Nanobody design against a WYL domain-containing protein from Bacillaceae

The site on this WYL domain-containing protein poses a problem of mixed chemistry. Its strands carry arginines and lysines interspersed with aliphatic and aromatic side chains, so a binder must accommodate positive charge while covering greasy patches right beside it. All structures and binding outcomes here are computed, not measured.

The target sequence: MNKLLLQSINQQKRLYIIYLSNTNQITKRMIRVIRINEDRVLAYCYFKQKFRIFKLENILAVEPVREHFGA

The starting nanobody: DVQLVESGGGSVQAGGSLRLSCAASGKTSSIVLMGWFRQAPGKEREGVAAGDTETGSTYYADSVKGRFTVSLDNAENTVYLQMNSLKPEDTALYYCAALSLYDIYTSEEDPDWYWGQGTQVTVSS

Folding the sequences together gives this model.
Amino acid sequence: MNKLLLQSINQQKRLYIIYLSNTNQITKRMIRVIRINEDRVLAYCYFKQKFRIFKLENILAVEPVREHFGA
Amino acid sequence: DVQLVESGGGSVQAGGSLRLSCAASGKTSSIVLMGWFRQAPGKEREGVAAGDTETGSTYYADSVKGRFTVSLDNAENTVYLQMNSLKPEDTALYYCAALSLYDIYTSEEDPDWYWGQGTQVTVSS
Repeated sequence: MNKLLLQSINQQKRLYIIYLSNTNQITKRMIRVIRINEDRVLAYCYFKQKFRIFKLENILAVEPVREHFGA
Repeated sequence: DVQLVESGGGSVQAGGSLRLSCAASGKTSSIVLMGWFRQAPGKEREGVAAGDTETGSTYYADSVKGRFTVSLDNAENTVYLQMNSLKPEDTALYYCAALSLYDIYTSEEDPDWYWGQGTQVTVSS
């Protein structure tokens, strides 16, 4: 679902994704999307504190991280 | 075919500031992201800050947000890290890193970064 990914880029918002890893494990990641190039998503991963490349087809679910009210 | 050279590391007391710089040479036109990683003894290398060379957008680890500023000089193929309000836990070997568009298309999860040799930052209390 590209709309949330684009909002993460344009508004610098964090997302949770459910991702099928290259070891076939279903994982939850907290990310901020940097760019999308065709089928690849470059993002910063907060749990690992690293930049990661995700295949778009392996992103199984996307949801926004809830923002703190009043900030 | 991309070489990165860091400078600006050193020792400083807590609360102090340092400015790191990293110049890229070689096939720099394909670089889409430049930034900084760090590794403290006994810890994994972690991403600190980065800038997108096309948009100028910046990204920061939570531990440095508000204290560190990354900036890019695309004309000089140089990335800077201004580090303010330094803490002893910022002590680490700081690496310049760059990512090409090719590495985005060919990598799975872990990108194939170009790396500098690192510059030591030591913050004493």

Numbering is sequential along each chain and follows no antibody scheme. Changes are always in the binder, and each trial is compared with the template, the best design so far.

Trial 1. P to L at position 111 replaces a CDR3 proline that rests against the target's F51 and I53. What this change does is reduce predicted binding, so it is dropped. The variant has no reliable pose. Leucine is also hydrophobic, which suggests that proline's compact shape or backbone restraint matters.

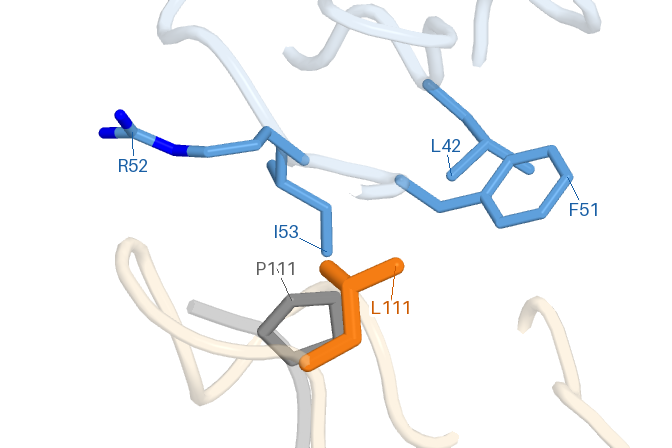
P to L at position 111 near target F51 and I53, with the old side chain gray, the new one orange and target residues blue. Dashes in these pictures mark polar contacts in a single prediction; the text follows the consensus of the predictions, so the two can differ.

Trial 2. I to M at position 104 comes with S to T at 107, both in CDR3. I104 contacts the target's R40 and I53, while S107 has a backbone hydrogen bond with R40. Should both changes be made, recognition is predicted to continue about unaltered, and the template stays. M104 lies against target R35, N37 and R40, gaining a backbone hydrogen bond with R40 but leaving I53. T107 keeps serine's bond. The contacts seem to be traded for others of similar worth.

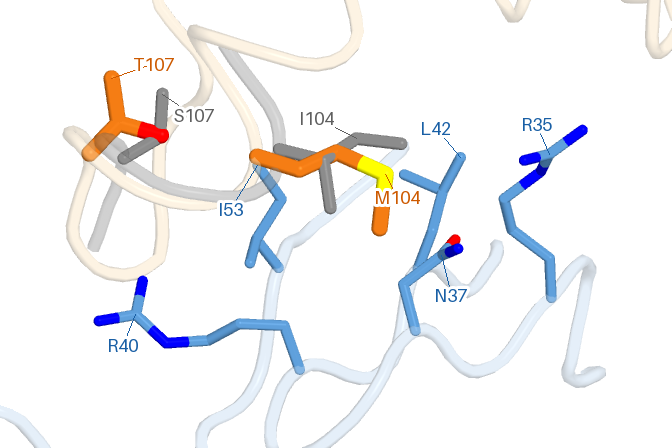
I to M at position 104 and S to T at 107, with target R35, N37, R40 and I53.

Trial 3. E to H at position 108 replaces a CDR3 glutamate that forms a salt bridge with the target's K55. Judged against the template, it confers no clear change in predicted binding and is not kept. Histidine still touches K55 without the ion pair, which therefore seems to contribute little.

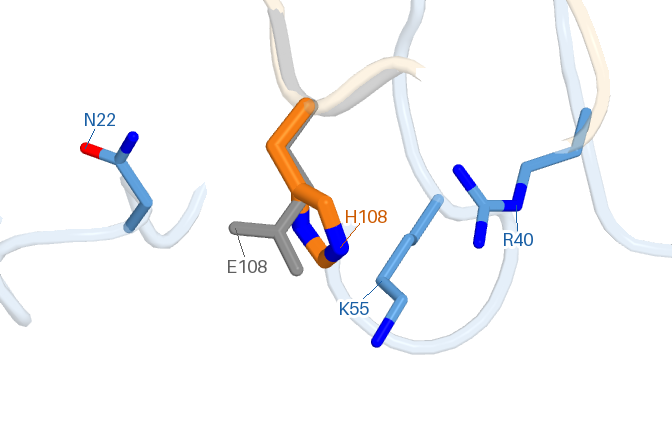
E to H at position 108, with target N22, R40 and K55.

Trial 4. Three changes come together: Y to Q at position 59, L to F at 99 and Y to N at 105. Y59, in CDR2, lies against target R32 and I34. In CDR3, L99 touches L42, and Y105 touches N37 and E38 and has a backbone hydrogen bond with R40. Predicted affinity stands below that of the template, which remains. No dependable pose emerges. Losing either tyrosine ring or crowding position 99 could be responsible.

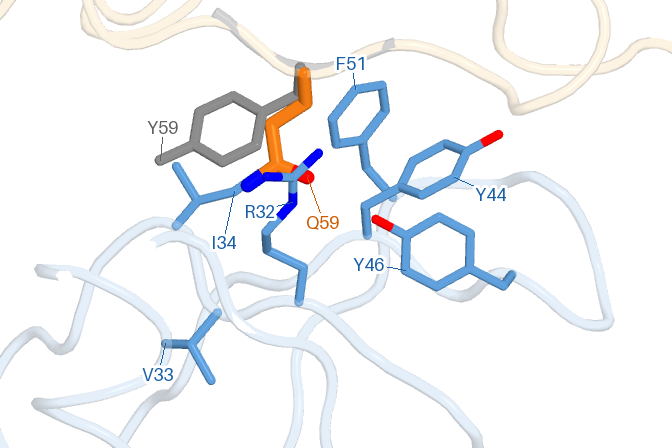
Y to Q at position 59, laid onto the earlier design's pose, with target R32, I34 and Y44.

Trial 5. I to N at position 104 is paired with W to I at 113. The isoleucine contacts target R40 and I53, and the CDR3 tryptophan contacts F51. When these changes are introduced, the modelled complex is weaker, and both are discarded. Its pose is uncertain. Each change removes nonpolar surface, so either could account for the loss.

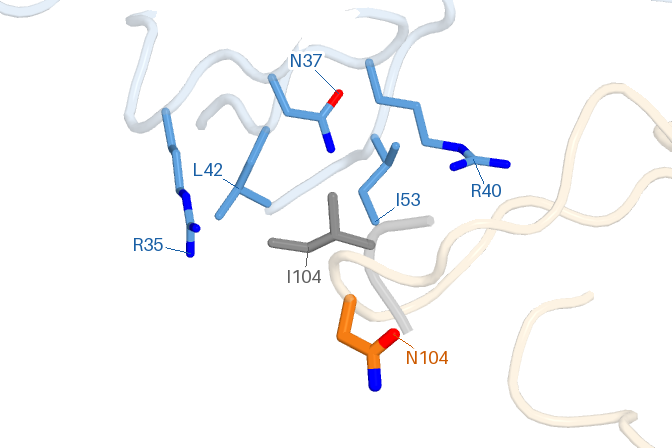
I to N at position 104, with target R40, L42 and I53.

Trial 6. L to Y at position 99 alters the residue resting on the target's L42. What it does is lower predicted binding, so leucine stays. The variant cannot be placed with confidence. Both aromatics tried here occur in weaker designs, suggesting limited room, though only tyrosine is tested alone.

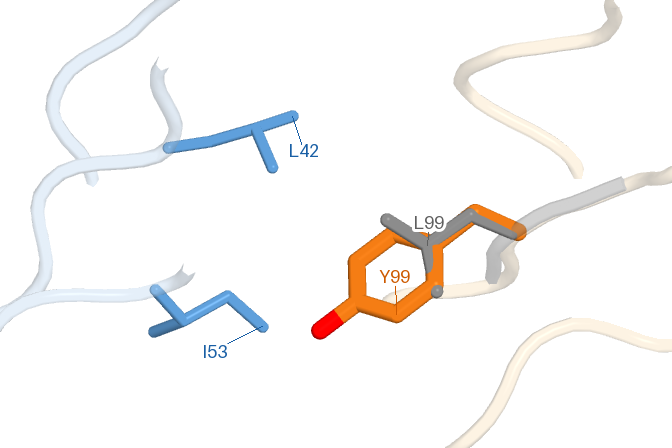
L to Y at position 99, laid onto the earlier design's pose, with target L42 and I53.

Trial 7. L to V at position 33 shortens a CDR1 side chain that contacts the target's F51. Should this change be made, recognition is expected to improve, and the variant becomes the template. Valine only grazes target I34, R35 and L42, and the binder's E108 loses its packing against K55. The contacts do not explain the gain.

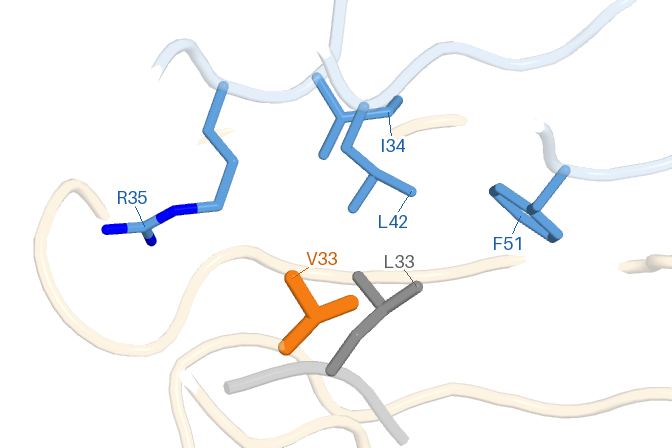
L to V at position 33, with target I34, R35, L42 and F51.

Trial 8. W to L at position 113 changes only the tryptophan lying against the target's F51. Judged against the template, it confers greatly diminished predicted binding and is dropped. No reliable pose is found. With isoleucine also appearing here in a weaker design, the broad indole ring seems to provide packing or loop support that aliphatic side chains cannot.

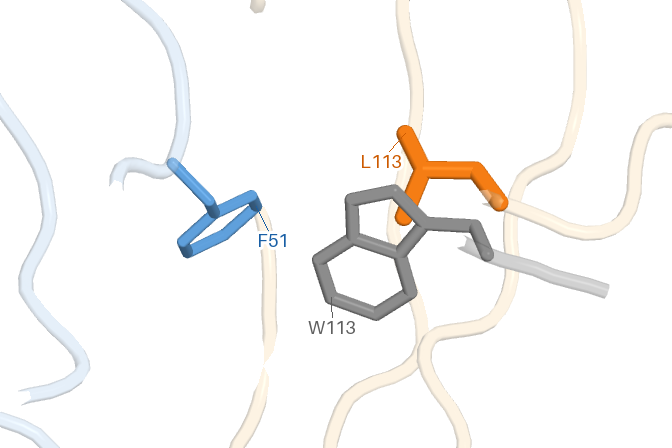
W to L at position 113, with target F51.

Trial 9. Y to N at position 59 joins E to G at 109 and D to N at 110. In this template, Y59 contacts target R32, I34, Y44, Y46 and F51. Both CDR3 acids form salt bridges with R52, and E109 also pairs backbone to backbone with I53. Predicted affinity stands far below that of the template, so none is kept. The pose is unresolved. Lost aromatic packing, lost charge and a glycine-loosened loop are all plausible causes.

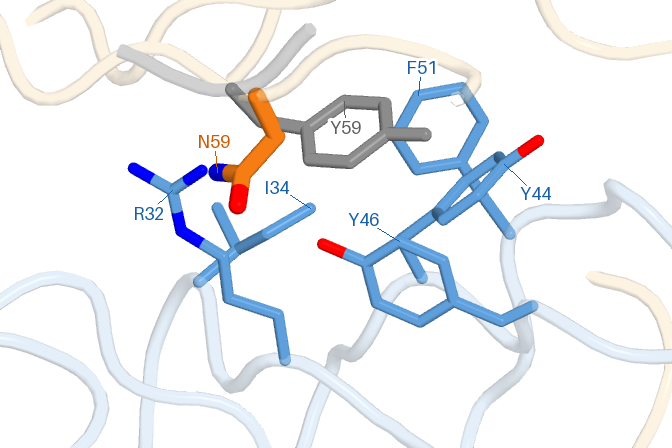
Y to N at position 59, with target R32, I34, Y44, Y46 and F51.

Trial 10. S to I at position 57 comes with E to Q at 109. The CDR2 serine merely brushes the target's I9, while E109 engages R52 and the I53 backbone. When the pair is introduced, the predicted complex is tighter, and it becomes the template. I57 settles against target Q12 and R32. Q109 keeps the I53 pairing and swaps the R52 salt bridge for a backbone hydrogen bond. Added nonpolar coverage at 57 may help, but this trial cannot separate the changes.

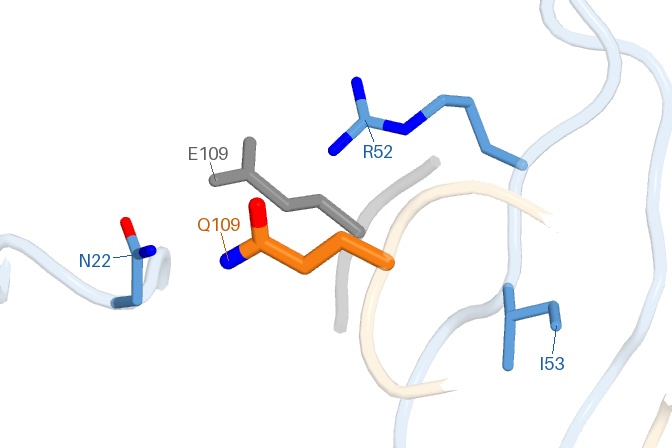
E to Q at position 109, with target N22, R52 and I53.

Trial 11. V to I at position 32 enlarges a CDR1 residue resting against the target's R35. What it does is leave predicted binding much as it was, so the template stands. Isoleucine makes the same contact, and its extra carbon apparently adds little.

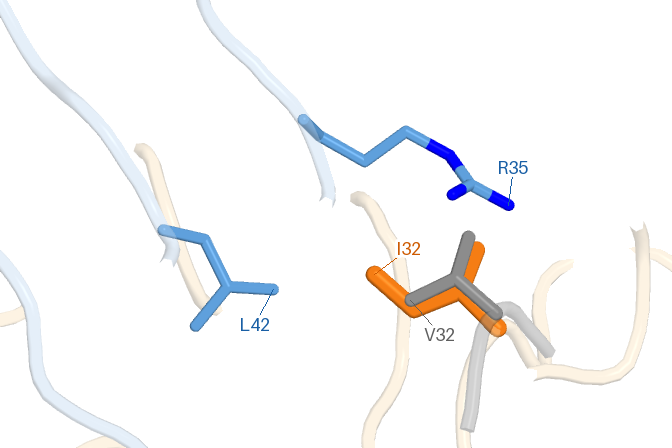
V to I at position 32, with target R35 and L42.

Trial 12. V to I at position 32 returns, with I to F at 104 and Y to L at 105. In this template the old residues contact target R35, L42 and N37, respectively. Should all three changes be made, recognition is predicted to improve, and all are carried forward. F104 spreads across target R35, N37, R40, L42 and I53. Both F104 and L105 have backbone hydrogen bonds with R40, as I32 does with R35. Since I32 alone is neutral, the CDR3 pair probably contributes, perhaps because a flat ring suits both arginine stems and aliphatic neighbours.

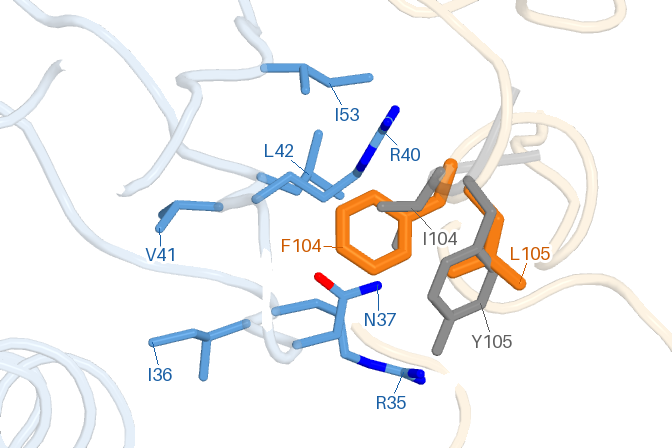
I to F at position 104 and Y to L at 105, with target R35, N37, R40, L42 and I53.

Trial 13. Q to E at position 109 restores the acid where glutamine hydrogen-bonds to target R52 and pairs with the I53 backbone. Judged against the template, it confers essentially no change in predicted binding, so glutamine remains. Glutamate forms salt bridges with target R29 and R52 and keeps the backbone pairing. Charge here seems optional, which points indirectly to I57 as the source of the gain in trial 10.

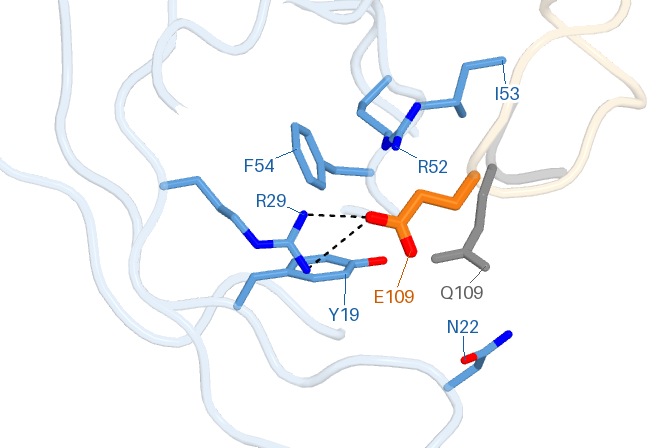
Q to E at position 109, with target R29, R52 and I53.

Trial 14. E to Q at position 54 accompanies Y to N at 59. E54, in CDR2, forms a salt bridge with target R35. Y59 covers target R32, V33 and I34 and hydrogen-bonds to that valine's backbone. Predicted affinity stands far below that of the template, and both changes are discarded. Q54 hardly reaches R35. N59 hydrogen-bonds to target R32 and Y46 and touches Y44, but leaves V33 and I34. Every variant lacking Y59 fares worse, though always with other changes, so the lost salt bridge may matter as much.

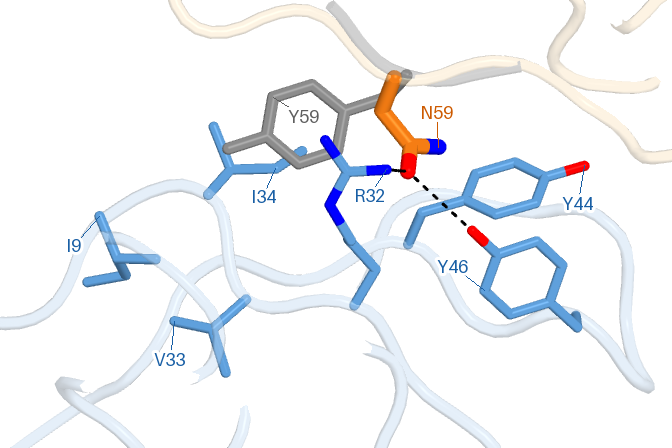
Y to N at position 59, with target R32, V33, I34, Y44 and Y46.

Trial 15. V to L at position 33 reverses the change of trial 7, at a valine that only skims the target's I34 and L42. When leucine is reintroduced, the modelled complex is tighter, and this becomes the template. L33 reaches target I34 and F51. Because the opposite swap helps earlier, the preferred size probably depends on the surrounding binder residues, several of which now differ.

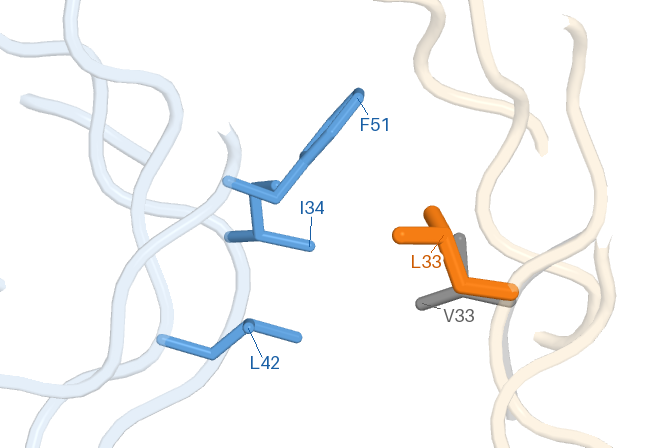
V to L at position 33, with target I34, L42 and F51.

Trial 16. I to Q at position 32 is combined with E to V at 108. I32 rests against target R35, and E108 now has only a glancing contact with I53. What the pair does is sharply reduce predicted binding, so the template stays. Q32 keeps the R35 contact and adds hydrogen bonds to it, while V108 makes no lasting target contact. The contacts do not explain the loss, and neither change is isolated.

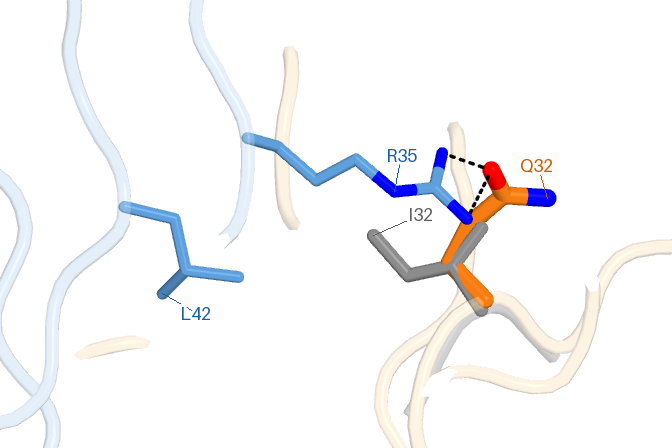
I to Q at position 32, with target R35 and L42.

The best design is that of trial 15, with a confidently modelled interface and far better predicted binding than the start. It differs from the start by I32, I57, F104, L105 and Q109.

The final sequence: DVQLVESGGGSVQAGGSLRLSCAASGKTSSIILMGWFRQAPGKEREGVAAGDTETGITYYADSVKGRFTVSLDNAENTVYLQMNSLKPEDTALYYCAALSLYDFLTSEQDPDWYWGQGTQVTVSS

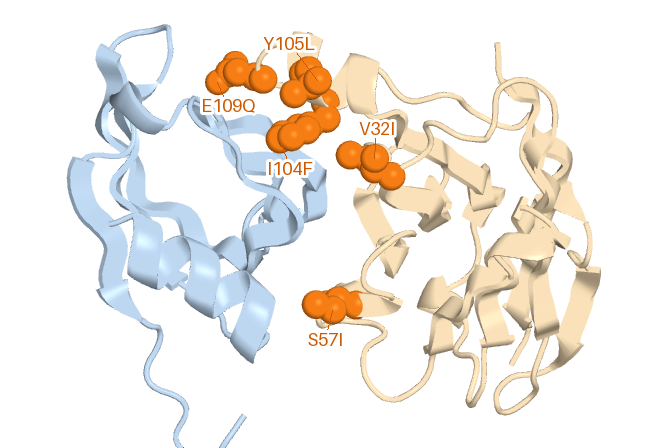
The whole final complex, with the target pale blue, the binder pale orange and side chains that differ from the start as orange spheres.

For this target, the predictions favor close nonpolar packing bordered by polar contacts. The target's F51 is surrounded by the binder's L33, F37, A50, P111 and W113. Single changes support keeping tryptophan at 113 and proline at 111, as well as leucine at 99 against target L42, while the best size at 33 depends on context. Combined changes suggest isoleucine at 57 by target I9 and Q12, tyrosine at 59 over target R32 to I34, and phenylalanine at 104 between target R35 and I53. Valine and isoleucine both suit 32.

The best design also keeps acids at 52 and 54 against target R35 and at 110 against R52, though none is tested alone. Backbone hydrogen bonds link binder 104, 105 and 107 with target R40, and binder 109 with I53. Salt bridges from 108 and 109 appear dispensable, so matching every positive charge is not expected to pay. The predictions argue against leucine at 111, an aliphatic residue at 113 and an aromatic at 99, and less firmly against polar amides at 32, 59 and 104.